Substitutions in a minibinder against acetyltransferase YpeA

The starting design is an 89-residue helical minibinder that rests against its target, the Bacillota acetyltransferase YpeA, through helices 1, 2 and 4 and the loop leading into helix 2. All structures and binding effects here are computed, and none has been measured.

Target sequence: MKIRKATTKDISGIIDLYTILFSDMAKLQPGYFKVAKQDDEFIRMIIENEDSDILIAYDTKIIGLALVQKQKTPPYNCLVEHNFAYLMDFVVEPVFRNKGIGKKLIESVKKWALEKDCKYIELNVLSQNDKAIALYKAMDFDEEMKTMRMKL

Starting binder sequence: MRLRRVKLAARELLAAISYAGMDWQNRFFKRALFLAHQLIKKLKKEGDVELLRRFASEVKSLSPEAKEFLEAFAKSRGVDFKFEEYEEN

Modelled complex:
């Protein structure tokens, strides 16, 4: 198993993983997410941009991904300026889960973020995704903010 | 290819603001800002005034507040972008 930056040759495998990710999200929150196919042009923009990458885990095929972006806090008066890494999307193919692949991907995200001079790594995770939350906590992520929703 | 990226960035920005306003904590707004900023940065570096005008046209319906926010967002990242330079008078 090898972790590397994606190229445009990887787009087909990346789309397959996104279908799994969106299916997982739809299972966790069916009122808010549905099964979908990721836009290939979005993937191309991320791969080709200097401030973003898709890190892939490869073992005879692509079995996991982490989409990372170098971001900066927006220019709101109340925000302290920071460069940070945003882990936008993270998924491991189901049959390869619980084998340390997710941990290795997050370790690669940390390396990527340090190389980009990021101050921290930020992500969003669905509240029902207990396994991902457990992994993130084990990797020293702390919960910093919660989205609250009142159904009417 | 490049026009498709302009349309993608524009549609995502309009959709994200319609869905979540300008809530930077929202992942769709973060995504839309990233795409729009990176597109603007690349087009400015390449001097592609026509695609910058096309982007401005595609998001013409943004409120003045949203336009000012995007300009400030770009400037905070070293990109001097003003809608008025690319919009029709």
């Amino acid at each position: 198993m090898k972790i590397r930056k994606a190229t445009t040759k990887d787009i087909s495998g990346i789309i397959d993983l996104y279908t799994i990710l969106f299916s997982d999200m739809a299972k966790l929150q069916p009122g808010y997410f549905k099964v979908a196919k990721q836009d290939d042009e979005f993937i191309r923009m991320i791969i080709e941009n200097e401030d973003s990458d898709i890190l892939i885990a490869y073992d005879t095929k692509i079995i996991g991904l982490a989409l990372v972006q170098k971001q900066k806090t927006p220019p709101y008066n109340c925000l302290v300026e920071h460069n940070f890494a945003y882990l936008m999307d993270f998924v491991v193919e189901p049959v390869f889960r619980n084998k340390g692949i997710g941990k290795k991907l997050i370790e690669s995200v940390k390396k990527w973020a340090l190389e980009k001079d990021c101050k921290y790594i930020e992500l969003n995770v669905l509240s029902q995704n207990d396994k991902a939350i457990a992994l993130y906590k084990a990797m020293d992520f702390d919960e910093e903010m919660k989205t609250m929703r009142m159904k009417l | 290819m490049r026009l498709r990226r302009v349309k993608l960035a524009a549609r995502e920005l309009l959709a994200a603001i319609s869905y979540a306003g300008m809530d930077w904590q929202n992942r769709f707004f973060k995504r839309a800002l990233f795409l729009a900023h990176q597109l603007i940065k690349k087009l400015k570096k390449e001097g592609d005034v026509e695609l910058l005008r096309r982007f401005a046209s595609e998001v013409k319906s943004l409120s003045p507040e949203a336009k000012e926010f995007l300009e400030a967002f770009a400037k905070s990242r070293g990109v001097d972008f003003k809608f008025e330079e690319y919009e029709e008078n």

Binder helix 1 faces an acidic target helix bearing Asp40, Glu41 and Glu48. Helix 2 runs from the target strands around Met88 to the loop around Asp51. Helix 4 and the binder's Trp24 meet another target loop at Pro74, Pro75 and Tyr76. Each mutant is made from, and compared with, the best design so far, initially the starting design.

For Leu8Met with Phe73Leu, the predicted effect on binding is unfavorable. The binder's Leu8 lies against target Glu41 and Phe42, and its Phe73 against target Pro74 and Pro75. The mutant has no reliable modelled position, so its contacts are unknown. Aromatic rings stack well on prolines, and losing one may be part of the cost.

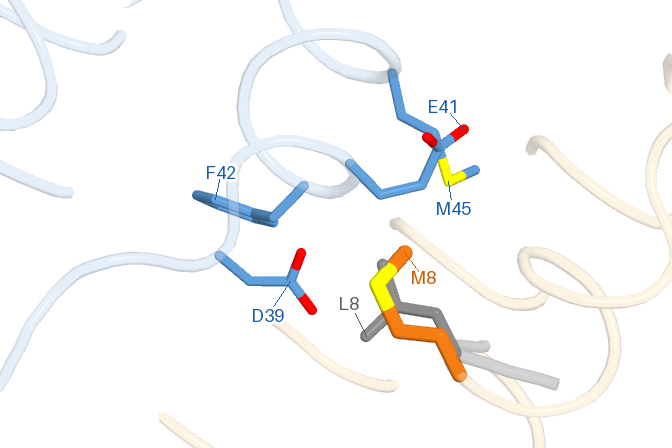
Leu8Met near target Asp39, Glu41, Phe42 and Met45, with the old side chain in gray, the new one in orange and target residues in blue. These views use one predicted model apiece and draw its polar contacts as dashes; the description keeps to bonds found in a majority of the models.

With Arg5Ser and Gln25Ile, predicted binding comes out weaker than for the starting design. The binder's Arg5 forms salt bridges with target Glu41 and Glu48 and leans on Met45, while its Gln25 touches target Met145. Serine gives up the charge and isoleucine puts a branched, nonpolar group in the loop, but without a trustworthy complex the cause stays open.

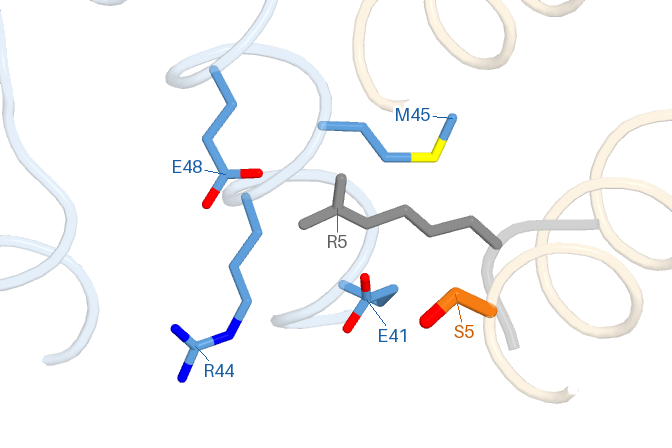
Arg5Ser, laid onto the earlier design's pose, beside target Glu41, Arg44, Met45 and Glu48.

Given Trp24Leu and Arg27Met, the mutant is expected to fall short of the starting design. The binder's Trp24 covers target Pro74, Tyr76 and Leu79, and its Arg27 pairs with target Asp89 and hydrogen-bonds to the Met88 backbone. No clear binding mode emerges, plausibly because leucine covers less surface and methionine cannot replace those polar interactions.

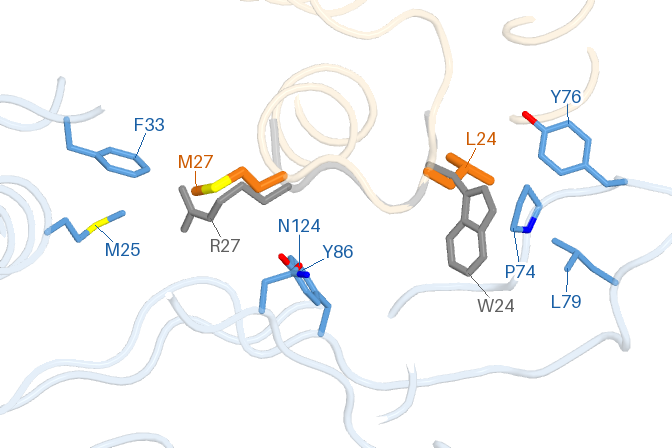
Trp24Leu and Arg27Met among target residues including Pro74, Tyr76, Leu79 and Tyr86.

Computationally, the binder carrying Arg4Thr and Leu8Trp binds less well than the starting design. Threonine cannot keep the salt bridges from binder Arg4 to target Asp40 and Glu41, and tryptophan may be too bulky beside target Phe42. Both explanations are inferences, since the mutant's placement is uncertain.

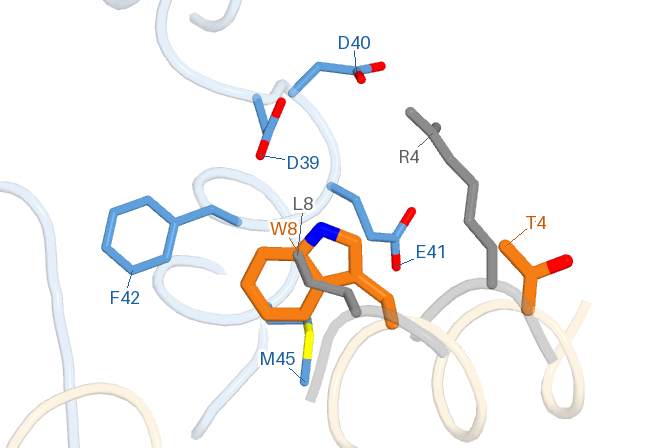
Leu8Trp and Arg4Thr facing target Asp39, Asp40, Glu41, Phe42 and Met45.

Swapping in Trp24Tyr and Arg27Lys is predicted to leave an about equally good binder. Tyrosine covers target Pro74, Tyr76 and Leu79 as tryptophan does. Lysine keeps the salt bridge to target Asp89 and the bond to the Met88 backbone, and also rests against Met88. Conserving the ring and the charge seems sufficient here, but with no gain the starting design stays.

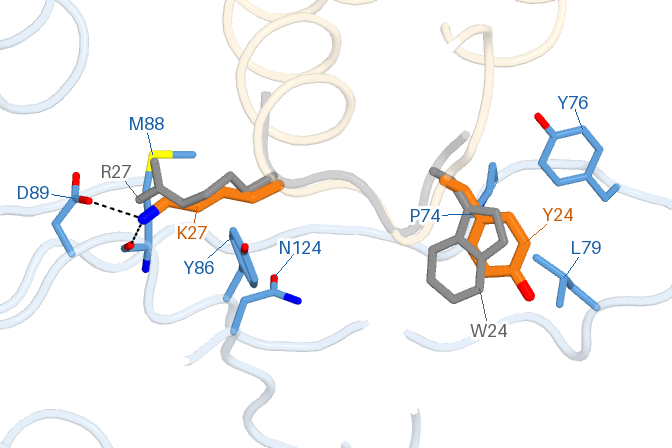
Trp24Tyr and Arg27Lys with target Pro74, Tyr76, Leu79, Met88 and Asp89.

For Phe29Ala with Phe73Tyr, the computed verdict on binding is unfavorable. The binder's Phe29 only grazes target Tyr76, and tyrosine at 73 retains a ring for the target prolines, so the old contacts explain little, and the new ones are unresolved. Phe29 might instead support the binder's own fold.

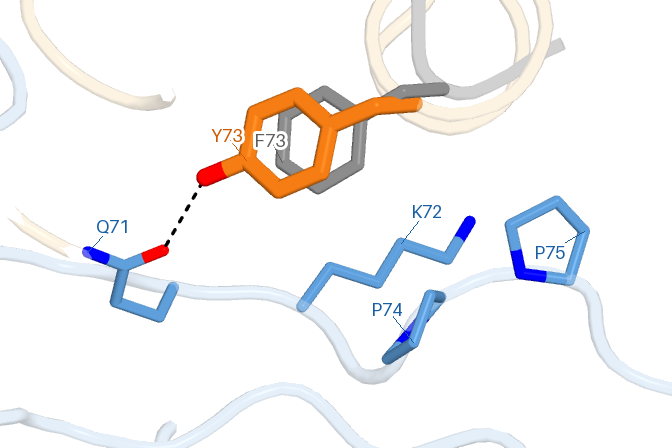
Phe73Tyr beside target Gln71, Lys72, Pro74 and Pro75.

With Leu8Phe and Phe73Tyr, modelled binding comes out stronger than for the starting design. The binder's Phe8 keeps leucine's contacts with target Glu41 and Phe42 and extends to Asp39. Its Tyr73 stays on the prolines and adds a hydrogen bond to target Gln71. Elsewhere, binder Arg27 and Phe34 settle against target Met88 and Gln71, respectively. Both substitutions are carried forward, and the result suggests that Phe29Ala is the liability in the previous mutant.

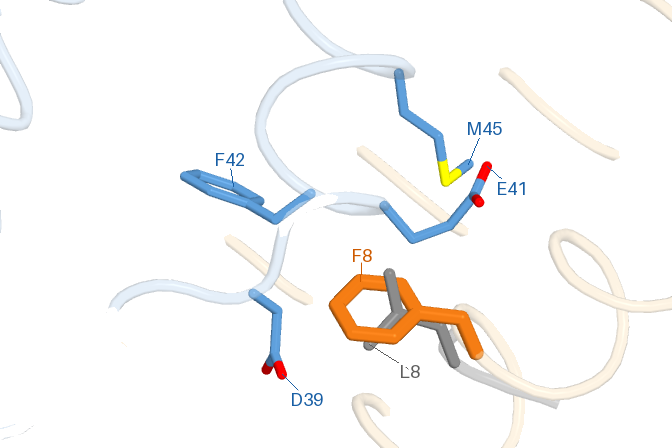
Leu8Phe beside target Asp39, Glu41, Phe42 and Met45.

Given Ala10Val and Arg31Gln, the mutant is expected to bind less well than the best design so far. Binder position 10 makes no lasting target contact in either form, and glutamine touches target Phe42 and Met88 just as arginine does. The binder's Phe8 loses touch with target Glu41, but the contacts otherwise leave the decline unexplained.

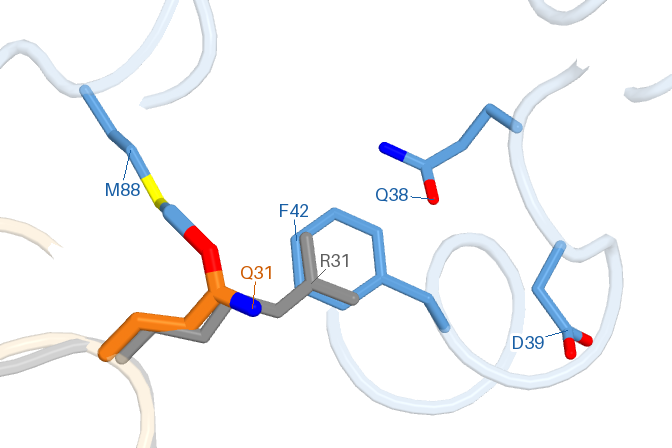
Arg31Gln near target Gln38, Asp39, Phe42 and Met88.

In the calculations, the binder carrying Trp24Glu and Arg27Lys binds far less well than the best design so far. In that design, binder Trp24 lies over target Thr73, Pro74 and Phe84, and binder Arg27 still pairs with target Asp89. The mutant finds no convincing fit. Because lysine at 27 is tolerated alongside Tyr24, suspicion falls on glutamate, whose charge suits this largely nonpolar patch poorly.

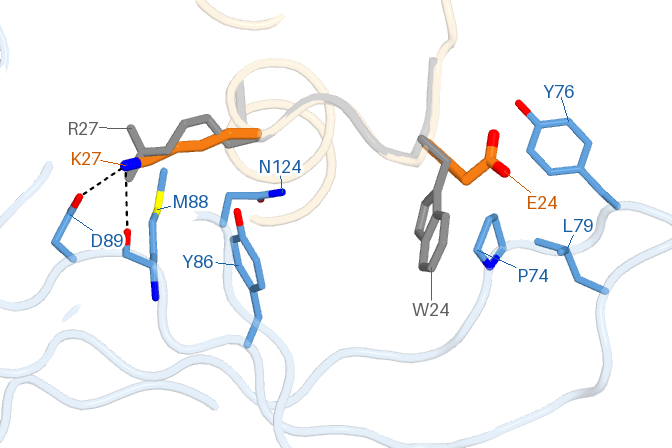
Trp24Glu and Arg27Lys with target Pro74, Tyr76, Leu79, Met88 and Asp89.

Swapping in Trp24Met and Arg27Trp is predicted to give a weaker binder. Methionine removes the flat ring from target Pro74, and tryptophan brings bulk but no charge to the site by target Asp89. The new contacts cannot be assigned, and either change could account for the loss.

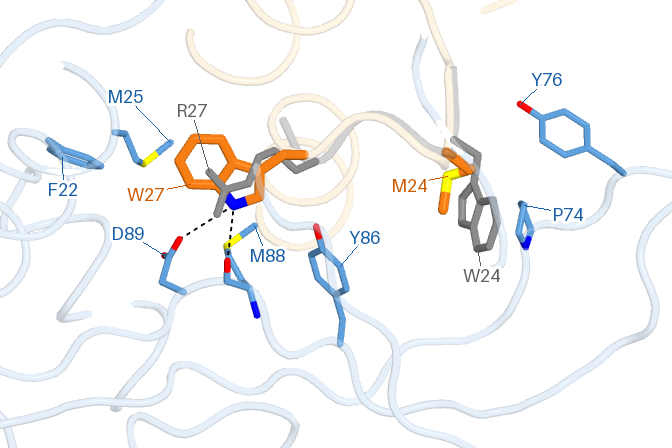
Arg27Trp and Trp24Met near target Pro74, Tyr76, Tyr86, Met88 and Asp89.

For Lys30Ala with Arg31Tyr, the predicted effect on binding is strongly unfavorable. The binder's Lys30 runs along target Tyr86 to a salt bridge with Glu122, and alanine has neither the reach nor the charge. A rigid tyrosine may also fit badly where flexible Arg31 meets target Phe42 and Met88. The modelled complex is too uncertain to separate these effects.

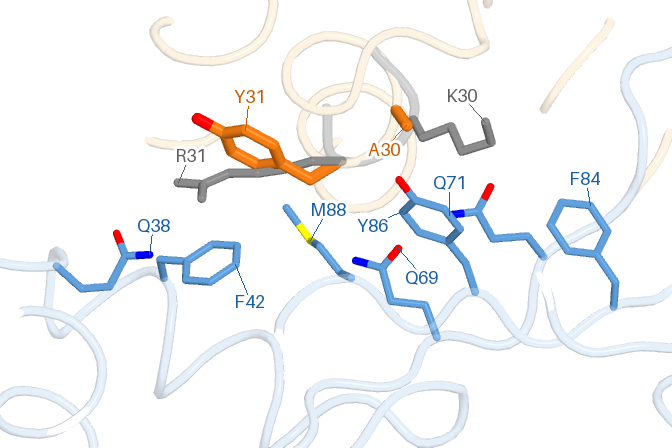
Arg31Tyr and Lys30Ala among target Phe42, Gln69, Phe84, Tyr86 and Met88.

With Arg31Asn and Ser76Val, predicted binding comes out stronger than for the best design so far. The short amide of binder Asn31 keeps arginine's contact with target Met88 and trades the one with Phe42 for a hydrogen bond to Gln69. Where binder Ser76 offers a backbone hydrogen bond to target Lys72, valine lays nonpolar surface against Lys72 and Pro75. Binder Lys30 also gains contact with target Gln71, while Phe8 slips off target Glu41. Either substitution may supply the gain, and both are kept.

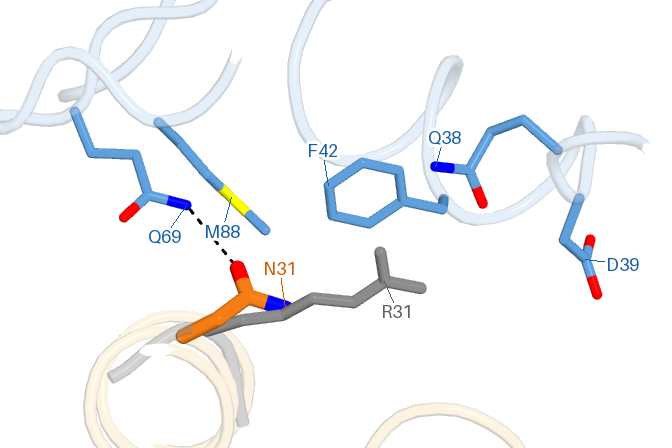
Arg31Asn near target Phe42, Gln69 and Met88.

Given Asp23Ala and Phe34Gly, the mutant is expected to fall far short of the best design so far. The binder's Asp23 has no consistent partner on the target, whereas its Phe34 nestles among target Asp51, Ser52, Gln69 and Gln71. Glycine would empty that site and could loosen helix 2, which may be why no dependable complex emerges.

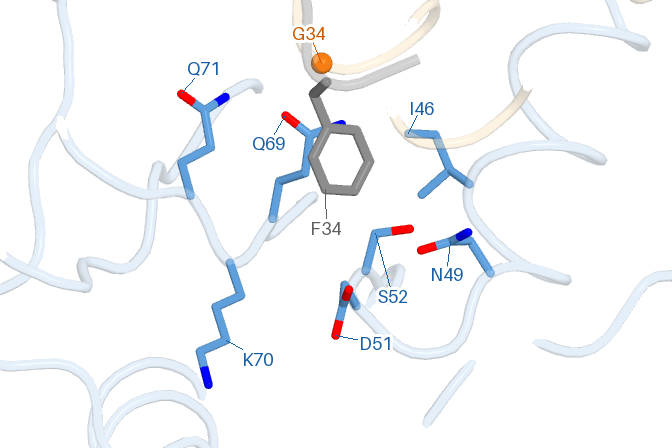
Phe34Gly with target Ile46, Asp51, Ser52, Gln69 and Gln71.

Computationally, the binder carrying Lys30His and Phe34Trp binds much more weakly than the best design so far. Histidine is shorter than lysine and mostly uncharged, so it probably loses the salt bridge to target Glu122. Tryptophan may overfill the space that phenylalanine occupies by target Ser52 and Gln69. How the mutant would sit remains unclear.

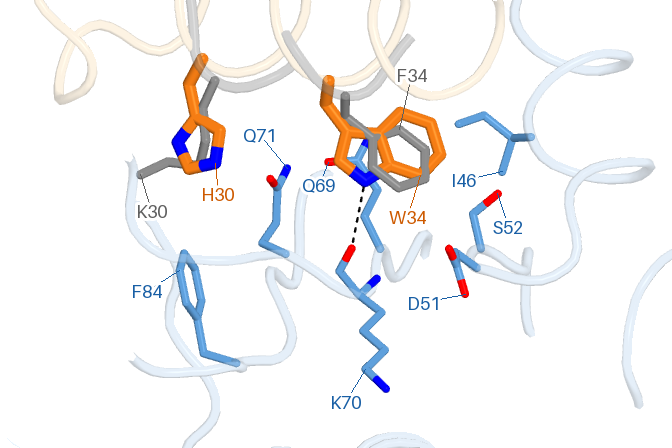
Phe34Trp and Lys30His near target Asp51, Ser52, Gln69, Gln71 and Phe84.

Swapping in Arg5Gln and Phe8Leu leaves predicted binding about the same. Glutamine replaces the salt bridges to target Glu41 and Glu48 with a hydrogen bond to Glu41 and stays against Met45. Leucine keeps target Phe42 and exchanges Asp39 for Glu41 and Met45, while binder Arg4 gains packing against target Glu41. Gains and losses may cancel, and neither substitution is retained.

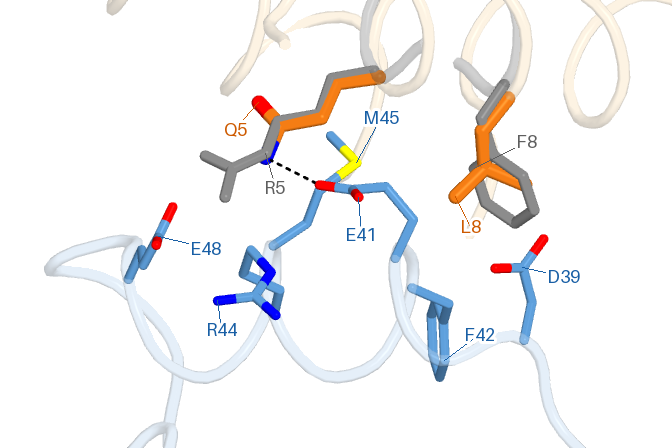
Arg5Gln and Phe8Leu facing target Asp39, Glu41, Phe42, Met45 and Glu48.

For Phe29Tyr with Phe34Val, the computed verdict on binding is strongly unfavorable. Binder Phe29 makes no persistent target contact, so valine at 34 is the likelier cause, although the mutant cannot be placed reliably. Valine is short and a poor helix former, and probably cannot span target Asp51, Ser52, Gln69 and Gln71 as the ring does.

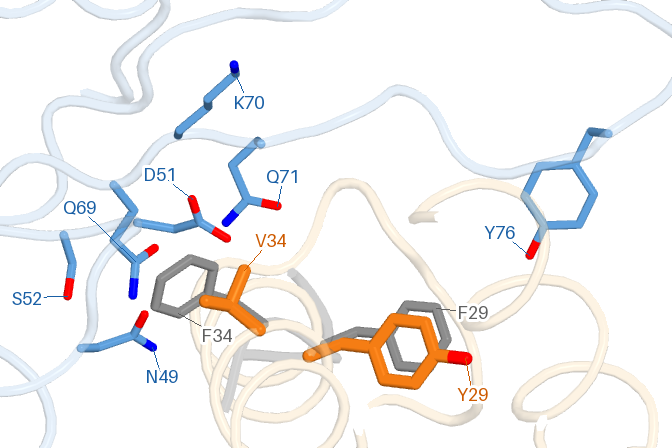
Phe34Val and Phe29Tyr with target Asp51, Ser52, Gln69, Gln71 and Tyr76.

With Lys30Arg and Ala72Arg, modelled binding comes out about equal to that of the best design so far. The binder's Arg30 keeps target Tyr86 and the Glu122 salt bridge but gives up Gln71 and Phe84. Its Arg72 rests on target Pro75, which alanine only brushes, and hydrogen-bonds to that residue's backbone. Binder Trp24 meanwhile loses target Tyr76 and Leu79. The changes appear to offset each other, and the pair is set aside.

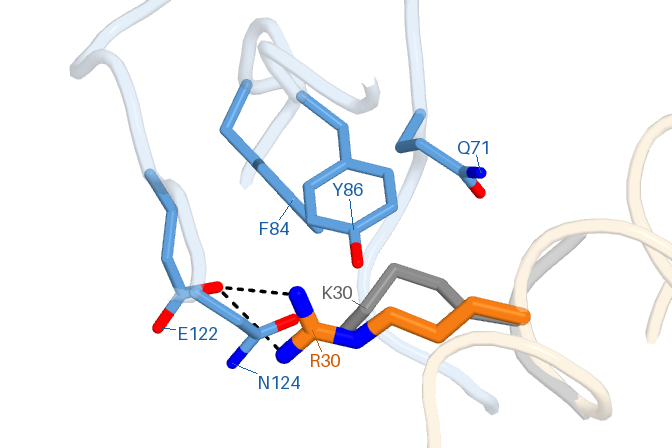
Lys30Arg beside target Gln71, Phe84, Tyr86 and Glu122.

Given Arg5Ser and Arg77Asn, the mutant is expected to surpass the best design so far in binding. Serine gives up arginine's salt bridges but hydrogen-bonds to target Glu41 through both side chain and backbone, and still touches Met45. Asparagine only skims target Lys72, whereas binder Arg77 lies along target Gln71 and Lys72 and bonds to the Lys70 backbone. Smaller side chains may let their neighbors settle closer: binder Arg4 and Phe8 gain packing against target Glu41, and binder Tyr73 bonds to the target Lys72 backbone. Both substitutions are kept. Since Arg5Ser fares worse alongside Gln25Ile in the starting design, its own contribution is uncertain.

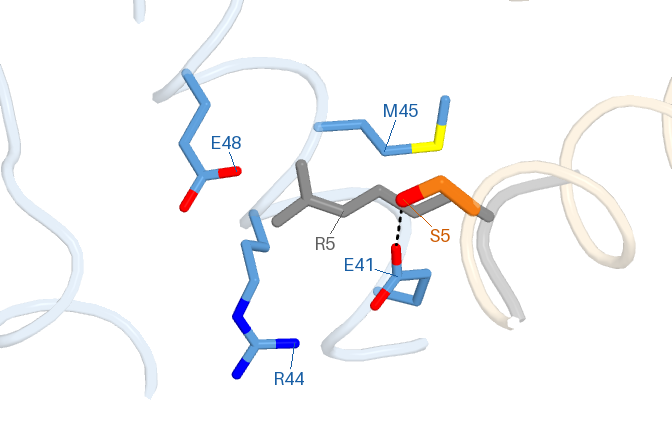
Arg5Ser beside target Glu41, Arg44, Met45 and Glu48.

The best design overall carries Arg5Ser, Leu8Phe, Arg31Asn, Phe73Tyr, Ser76Val and Arg77Asn. It is predicted to bind far better than the starting design, and its interface is modelled with confidence.

Final binder sequence: MRLRSVKFAARELLAAISYAGMDWQNRFFKNALFLAHQLIKKLKKEGDVELLRRFASEVKSLSPEAKEFLEAYAKVNGVDFKFEEYEEN

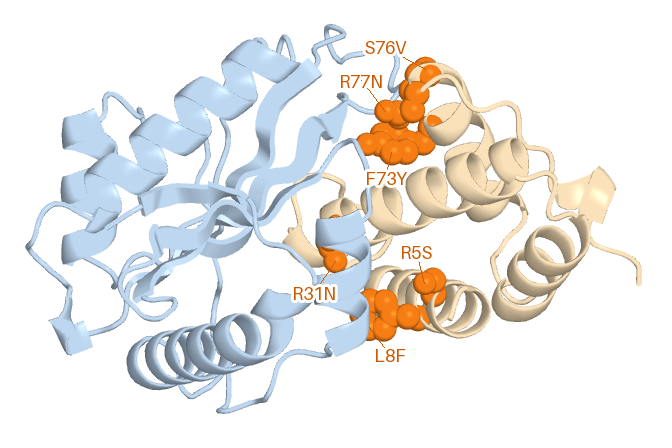
The whole final complex, with the target in pale blue, the binder in pale orange and the side chains that differ from the start as orange spheres.

Because the substitutions come in pairs, preferences at single positions are inferred. On binder helix 2, the predictions favor phenylalanine at 34, set among target Ile46, Asp51, Ser52, Gln69 and Gln71. They also favor long positive side chains at 27 and 30 for target Asp89 and Glu122, and asparagine at 31 to bond with target Gln69. The target loop around Pro74 is best met by aromatic rings, with tryptophan or tyrosine at binder position 24 and tyrosine at 73, supported by valine at 76 and a short asparagine at 77. Facing the acidic target helix, the favored binder has arginine at 4, a hydrogen-bonding residue such as serine at 5, and phenylalanine or perhaps leucine at 8.

The predictions argue most strongly against shrinking or enlarging binder Phe34, placing a negative charge at 24 and removing the positive charge at 30. Mutants that lose the ring at 24 or 73, lose the charge at 4 or 27, alter Phe29, or put glutamine or tyrosine at 31 are also predicted to bind less well.